Designing a minibinder against a C2 domain

The target is the C2 domain of human Tandem C2 domains nuclear protein.

Target sequence: DFGRLNVKLFYNSSVEQIWITVLQCRDLSWPSSYGDTPTVSIKGILTLPKPVHFKSSAKEGSNAIEFMETFVFAIKLQNLQTVRLVFKIQTQTPRKKTIGECSMSLRTLSTQEMDYSLDI

Starting binder: SIYNPEALELYEKLDVLREEMKKALKKKGVHFFVVEDPNEDLRDIKVYSRFVDMANPSIVDAAKKTVDKKEYKKFRKKRLKLINKLKKLVGLN

The two are predicted to dock like this:
Amino acid sequence: DFGRLNVKLFYNSSVEQIWITVLQCRDLSWPSSYGDTPTVSIKGILTLPKPVHFKSSAKEGSNAIEFMETFVFAIKLQNLQTVRLVFKIQTQTPRKKTIGECSMSLRTLSTQEMDYSLDI
Amino acid sequence: SIYNPEALELYEKLDVLREEMKKALKKKGVHFFVVEDPNEDLRDIKVYSRFVDMANPSIVDAAKKTVDKKEYKKFRKKRLKLINKLKKLVGLN
């Protein structure tokens, strides 16, 4: 385990939209060999037939990083039934590199706001 | 219908208004997207019209939850004016 990613998720059926909030990374274990503090972003992927990609702003890396960014997608619930939400934790400086990954199925997506803590 | 040139102009104005709101949302950390239905053929005019109709109520909710009250009311007023013109012109089918 590299750390944890906290996200908030729900589906608003009255307006047919999914709300995905990338809250924070916690308990990150950085190799002691990192010289310069990298900048880190969260890359998100909805695994539709045409995958949908989104990305948080980059933040200075630490053992706990707050993003607090929300991604709202207008999409029919039926089109999410077989979809996975994939998150990649990526450095942006000095090079773009994926340093962790986690995912979840959207098959049981809640209409109430739910917090998730995903192991990286 | 989008075959009516006046209706198309109103759709385009709605799109411009939506893009302006998307920029305002982004400044507040909210990124808004409309995702094509993979099971629908957007080349079909009736399907395209429903797709556009789906997208418009969605951004209003996001705007209400995200931007300040003054900005939301300005956006809502402009949007309602365009939507009401469009409904008169094409009707709801």

All structures and binding changes described here are computed predictions, not measurements.

Round 1. Problem: The binder's Phe32 rests on target Val72, Phe33 on Phe71 and Phe73, and Ala62 on Trp19, while Asp37 salt-bridges target Lys76. What happens with valine in place of both Phe32 and Phe33, tyrosine in place of Asp37 and lysine in place of Ala62? Solution: A large predicted loss leaves the starting design as the parent, the best so far. No reliable complex emerges, perhaps because both aromatic packing and a charge pair are removed.

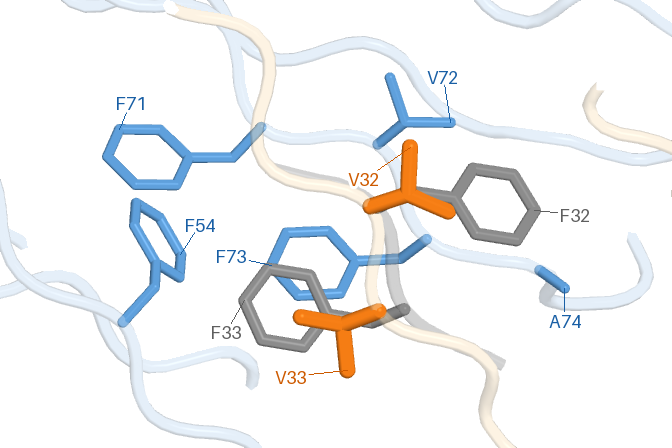
Valines replacing Phe32 and Phe33 near target Phe71, Val72 and Phe73, with old side chains gray, new ones orange and target residues blue. Only one of the repeated predictions is pictured each time, with dashes for its possible hydrogen bonds; the text counts only contacts that most of the models share.

Round 2. Problem: Binder Val35 nestles among target Val52, Phe73 and Ile75, and Ser58 hydrogen-bonds to target Gln17; Val30 and Pro57 make only glancing contact. What about histidine in place of Val30, isoleucine in place of Val35 and Pro57, and asparagine in place of Ser58? Solution: The set is predicted to be very damaging. Its placement is uncertain, but larger side chains may crowd positions 35 and 58.

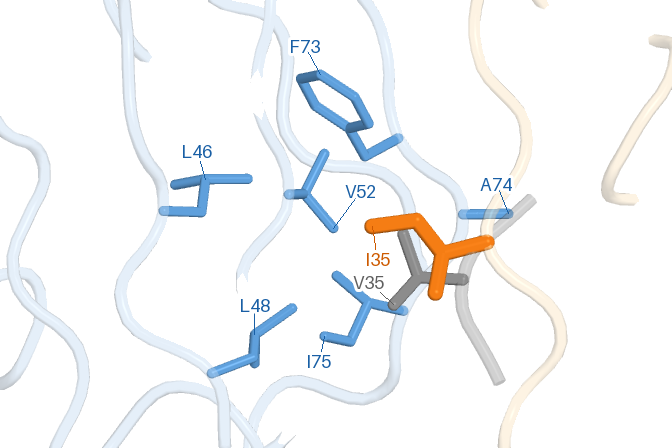
Isoleucine in place of Val35, near target Val52, Phe73 and Ile75.

Round 3. Problem: Binder Val30, Phe32 and Phe33 line the target strand around Val72, while Ser58 meets target Gln17. How does the design fare with leucine, glutamine, tryptophan and tyrosine in their respective places? Solution: It is a much poorer predicted binder. With no dependable structure, one can only infer that the bulky rings fit badly or that glutamine suits nonpolar Val72 less well.

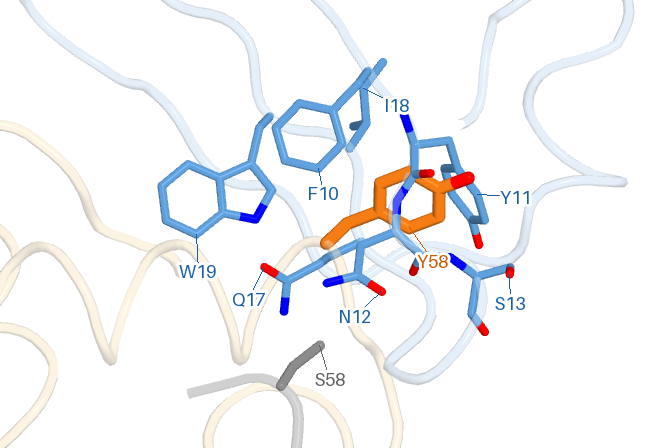
Tyrosine in place of Ser58, overlaid on the parent's pose near target Gln17 and Trp19.

Round 4. Problem: Binder His31 and Phe32 lie against target Phe71 and Val72, Glu36 grazes target Lys50, and Asp37 bonds with target Lys76 and Asn79. What if glutamine, arginine, leucine and valine take their respective places? Solution: The predicted loss is large. New contacts cannot be assigned, though valine cannot form a salt bridge and arginine seems a poor partner for a hydrophobic patch.

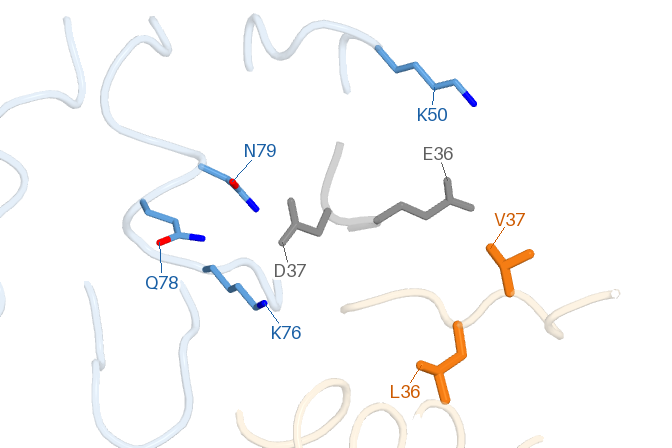
Leucine and valine replacing Glu36 and Asp37, overlaid on the parent's pose near target Lys50, Lys76 and Asn79.

Round 5. Problem: Binder His31 and Ala62 touch the target's aromatic Phe71 and Trp19. What comes of leucine in place of His31 and isoleucine in place of Ala62? Solution: The pair is predicted to be severely damaging, and the binder finds no convincing position. Shape may matter more than added hydrophobicity beside these rings.

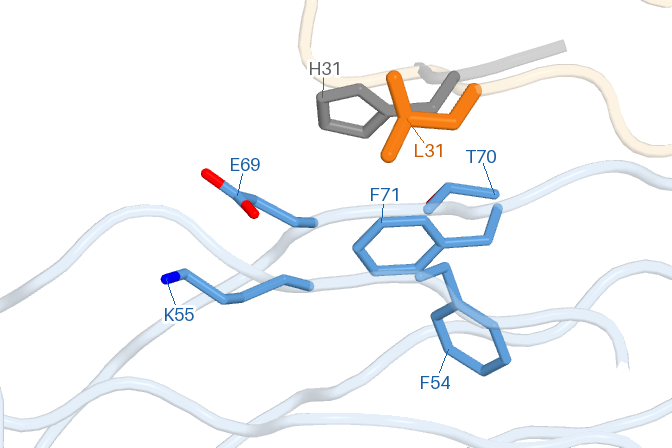
Leucine in place of His31, overlaid on the parent's pose near target Thr70 and Phe71.

Round 6. Problem: Binder Phe32 covers target Val72, and Asp37 pairs with target Lys76. What follows from isoleucine in place of Phe32 and glutamate in place of Asp37? Solution: Predicted binding falls sharply, with no trustworthy arrangement of the chains. Hydrophobicity and charge are conserved, so the flat ring, aspartate's shorter reach or both may matter.

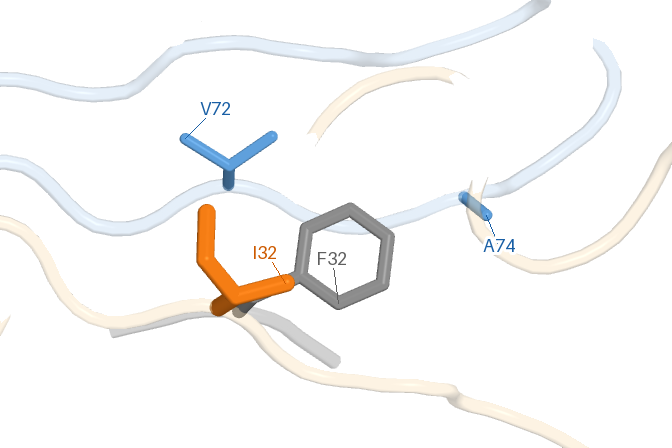
Isoleucine in place of Phe32, near target Val72 and Ala74.

Round 7. Problem: Binder His31, Phe33 and Val35 make backbone hydrogen bonds along target Thr70 to Ala74, and Asp37 reaches target Lys76. What about tryptophan, methionine, phenylalanine and asparagine in their respective places? Solution: This is a far poorer predicted binder. The interface is unresolved; bulk at 31 and 35 might pry the strands apart, while asparagine gives up the negative charge.

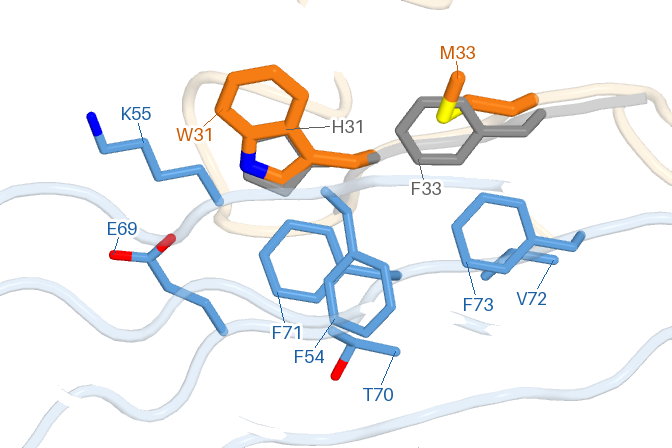
Tryptophan and methionine replacing His31 and Phe33, near target Phe54, Phe71 and Phe73.

Round 8. Problem: Binder Gly29 and His31 bond to the backbone of target Thr70, while Ser58 and Ala62 meet target Gln17 and Trp19. What if they become glutamine, methionine, tyrosine and isoleucine, respectively? Solution: A heavy predicted loss follows, without a credible bound structure. The small residues may be needed to let the loop and helix approach closely.

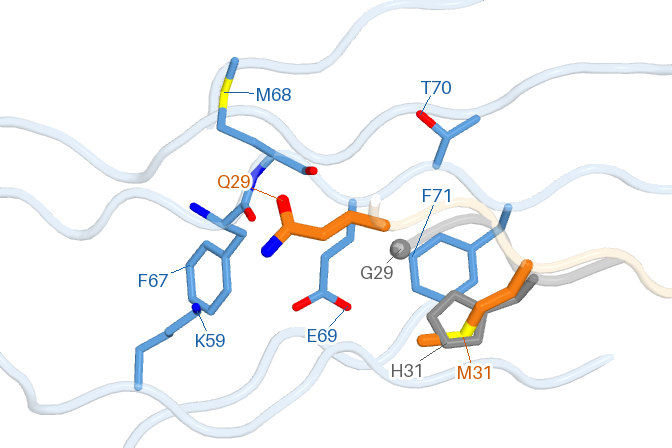
Glutamine and methionine replacing Gly29 and His31, near target Glu69, Thr70 and Phe71.

Round 9. Problem: Binder Glu36, Asn39 and Met54 only skim the target, whereas Lys65 leans on target Trp19. How do aspartate, valine, leucine and glycine fare in their respective places? Solution: Together they are predicted to be highly damaging. The geometry is uncertain, but glycine offers Trp19 no side chain and may loosen the helix.

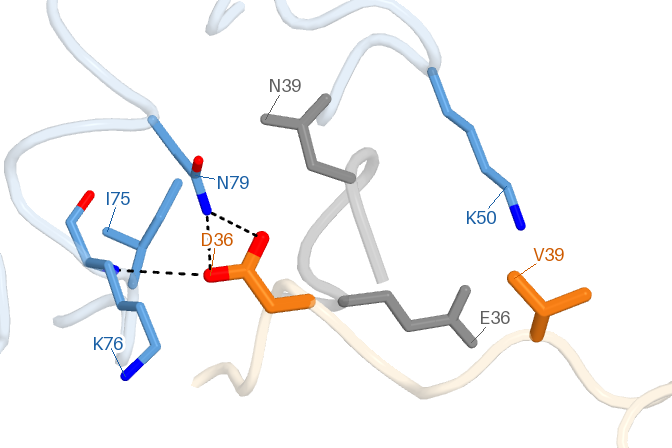
Aspartate and valine replacing Glu36 and Asn39, near target Lys50, Lys76 and Asn79.

Round 10. Problem: Binder Ser58 hydrogen-bonds to target Gln17, Glu36 brushes target Lys50, and Arg18 and Lys69 have no lasting contact. What happens with alanine, aspartate, methionine and aspartate in their respective places? Solution: The result is a predicted loss, so the starting design remains the parent. Ala58 only grazes target Gln17 and Trp19, the other new residues stay clear, and binder Asp61 and Lys65 lose their packing against target Val15 and Trp19. Serine's hydroxyl may help seat this helix.

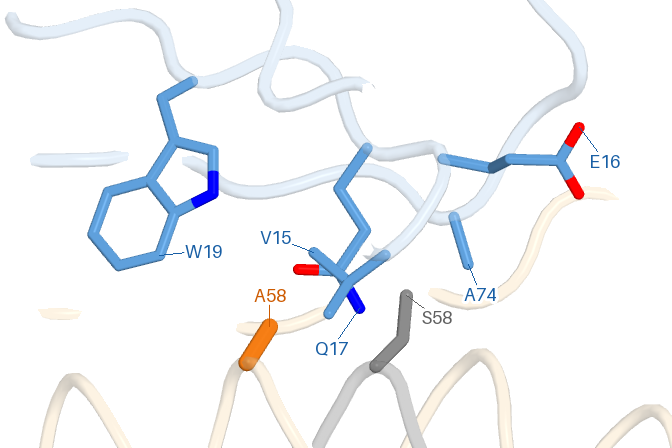
Alanine in place of Ser58, near target Gln17 and Trp19.

Round 11. Problem: Binder Phe32 sits on target Val72, Met54 lightly touches target Glu16, Ala74 and Lys76, and Asn4 and Asp53 lack steady contacts. What about tyrosine, tryptophan, aspartate and glutamine in their respective places? Solution: The set is predicted to be advantageous, and all four replacements enter the new parent. Tyr32 still covers Val72, while Trp54 hydrogen-bonds to target Glu16 and packs against it, Ala74, Ile75 and Lys76. The broad indole ring plausibly fills space that methionine leaves open, although its contribution is not isolated.

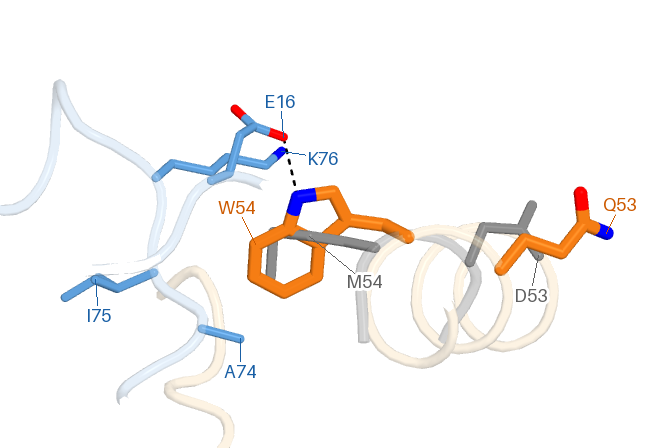
Glutamine and tryptophan replacing Asp53 and Met54, near target Glu16, Ala74, Ile75 and Lys76.

Round 12. Problem: Binder Tyr32 contacts target Val72, Trp54 spans target Glu16 and Ala74 to Lys76, and Gln53 and Arg76 have no stable target partner. What if phenylalanine, methionine, aspartate and serine take their respective places? Solution: The variant is a poorer predicted binder and is dropped. Phe32 keeps the Val72 contact, but Met54 has no steady hold, supporting the inference that tryptophan helps.

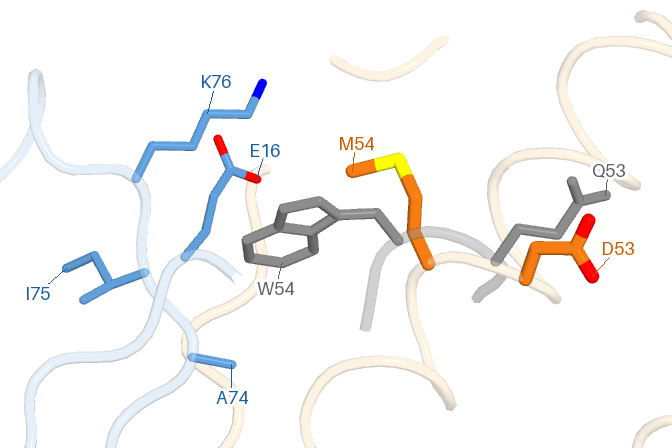
Aspartate and methionine replacing Gln53 and Trp54, near target Glu16 and Lys76.

Round 13. Problem: Binder Phe33 lies among target Phe54, Phe71 and Phe73, Trp54 bonds to target Glu16, and Glu40 and Asp61 make faint contacts. How do isoleucine, alanine, aspartate and threonine fare in their respective places? Solution: They bring a predicted loss. Ile33 retains its backbone bonds but packs only against Phe73, while Ala54 and Asp40 disengage. The missing rings probably outweigh Thr61's packing against target Val15.

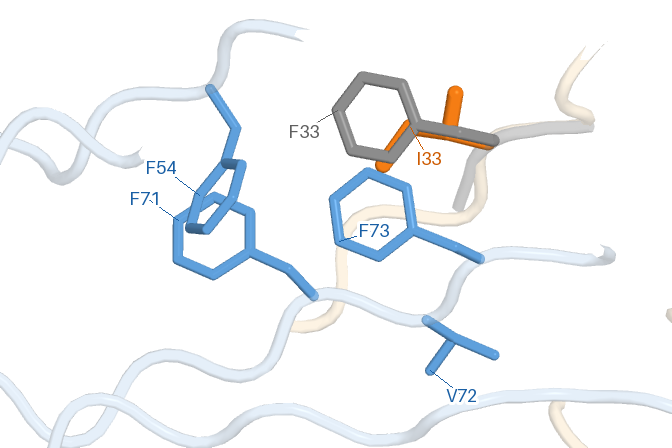
Isoleucine in place of Phe33, near target Phe54, Phe71 and Phe73.

Round 14. Problem: Binder Phe33 occupies the target's phenylalanine cluster, Lys65 rests on target Trp19, and Glu40 and Ile59 skim target Lys76 and Gln17. What comes of asparagine, isoleucine, glutamine and valine in their respective places? Solution: The predicted loss is severe, and the parent stands. No clear binding mode emerges; a small polar amide among aromatic rings is one likely cause.

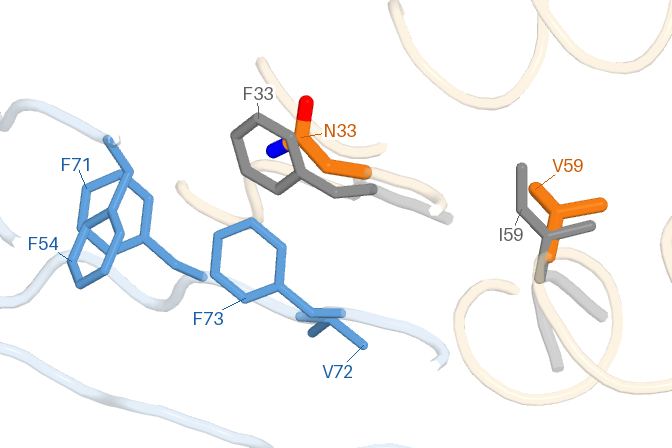
Asparagine and valine replacing Phe33 and Ile59, with target Phe54, Phe71 and Phe73.

Round 15. Problem: Lys70 and Arg79, in the binder's third helix, make no sustained target contact. What happens with glutamate in place of Lys70 and tyrosine in place of Arg79? Solution: A large predicted gain makes this the new parent. Neither new residue engages the target. Elsewhere, binder Ser58 gains a hydrogen bond to target Gln17, and Ala62 loses its packing against target Trp19. These small shifts do not explain the size of the gain.

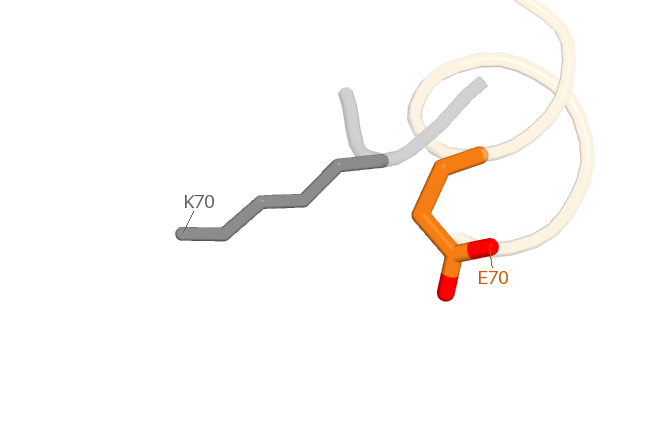
Glutamate in place of Lys70, with no target residue near enough to draw.

Round 16. Problem: Binder Pro5, Leu8 and Leu14 sit in the first helix without steady target contacts, and Tyr32 lies on target Val72. What about lysine, glutamate, phenylalanine and phenylalanine in their respective places? Solution: The combination is predicted to be damaging. Phe32 touches target Val72 and Ala74, and binder Val30 and Ala62 gain packing on target Thr70 and Trp19. However, binder Asp37 and Glu40 lose their salt bridges to target Lys76, which may cost more than the packing returns.

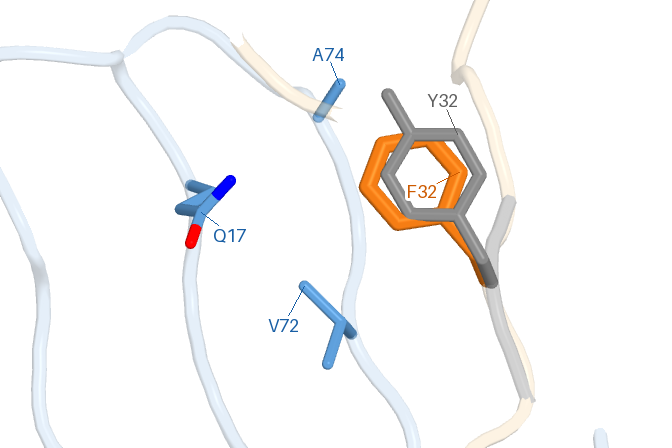
Phenylalanine in place of Tyr32, near target Gln17, Val72 and Ala74.

The best design comes from round 15 and is a far better predicted binder than the start. It carries Asp4, Tyr32, Gln53, Trp54, Glu70 and Tyr79.

Final binder: SIYDPEALELYEKLDVLREEMKKALKKKGVHYFVVEDPNEDLRDIKVYSRFVQWANPSIVDAAKKTVDKEEYKKFRKKYLKLINKLKKLVGLN

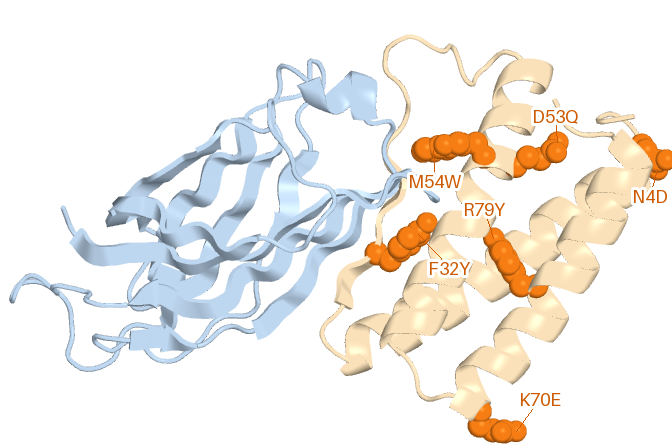
The final complex, with the target pale blue, the binder pale orange and side chains that differ from the start as orange spheres.

The predictions favor a binder strand that pairs its backbone with target Thr70 to Ala74. Along it, they favor histidine at 31 against target Phe71, an aromatic ring at 32 over Val72, phenylalanine at 33 against Phe54 and Phe73, and compact valine at 35 among Val52, Phe73 and Ile75. In the following loop, acidic Asp37 and Glu40 complement target Lys76. On the binder's second helix, the preferred residues are tryptophan at 54 between target Glu16 and Lys76, serine at 58 for target Gln17, and Asp61 and Lys65 against target Val15 and Trp19.

The predictions disfavor removing the rings at binder positions 32, 33 or 54, enlarging positions 35, 58 or 62, and altering Asp37. Because every round combines replacements, these preferences remain inferences, and residues outside the interface can also shift predicted binding considerably.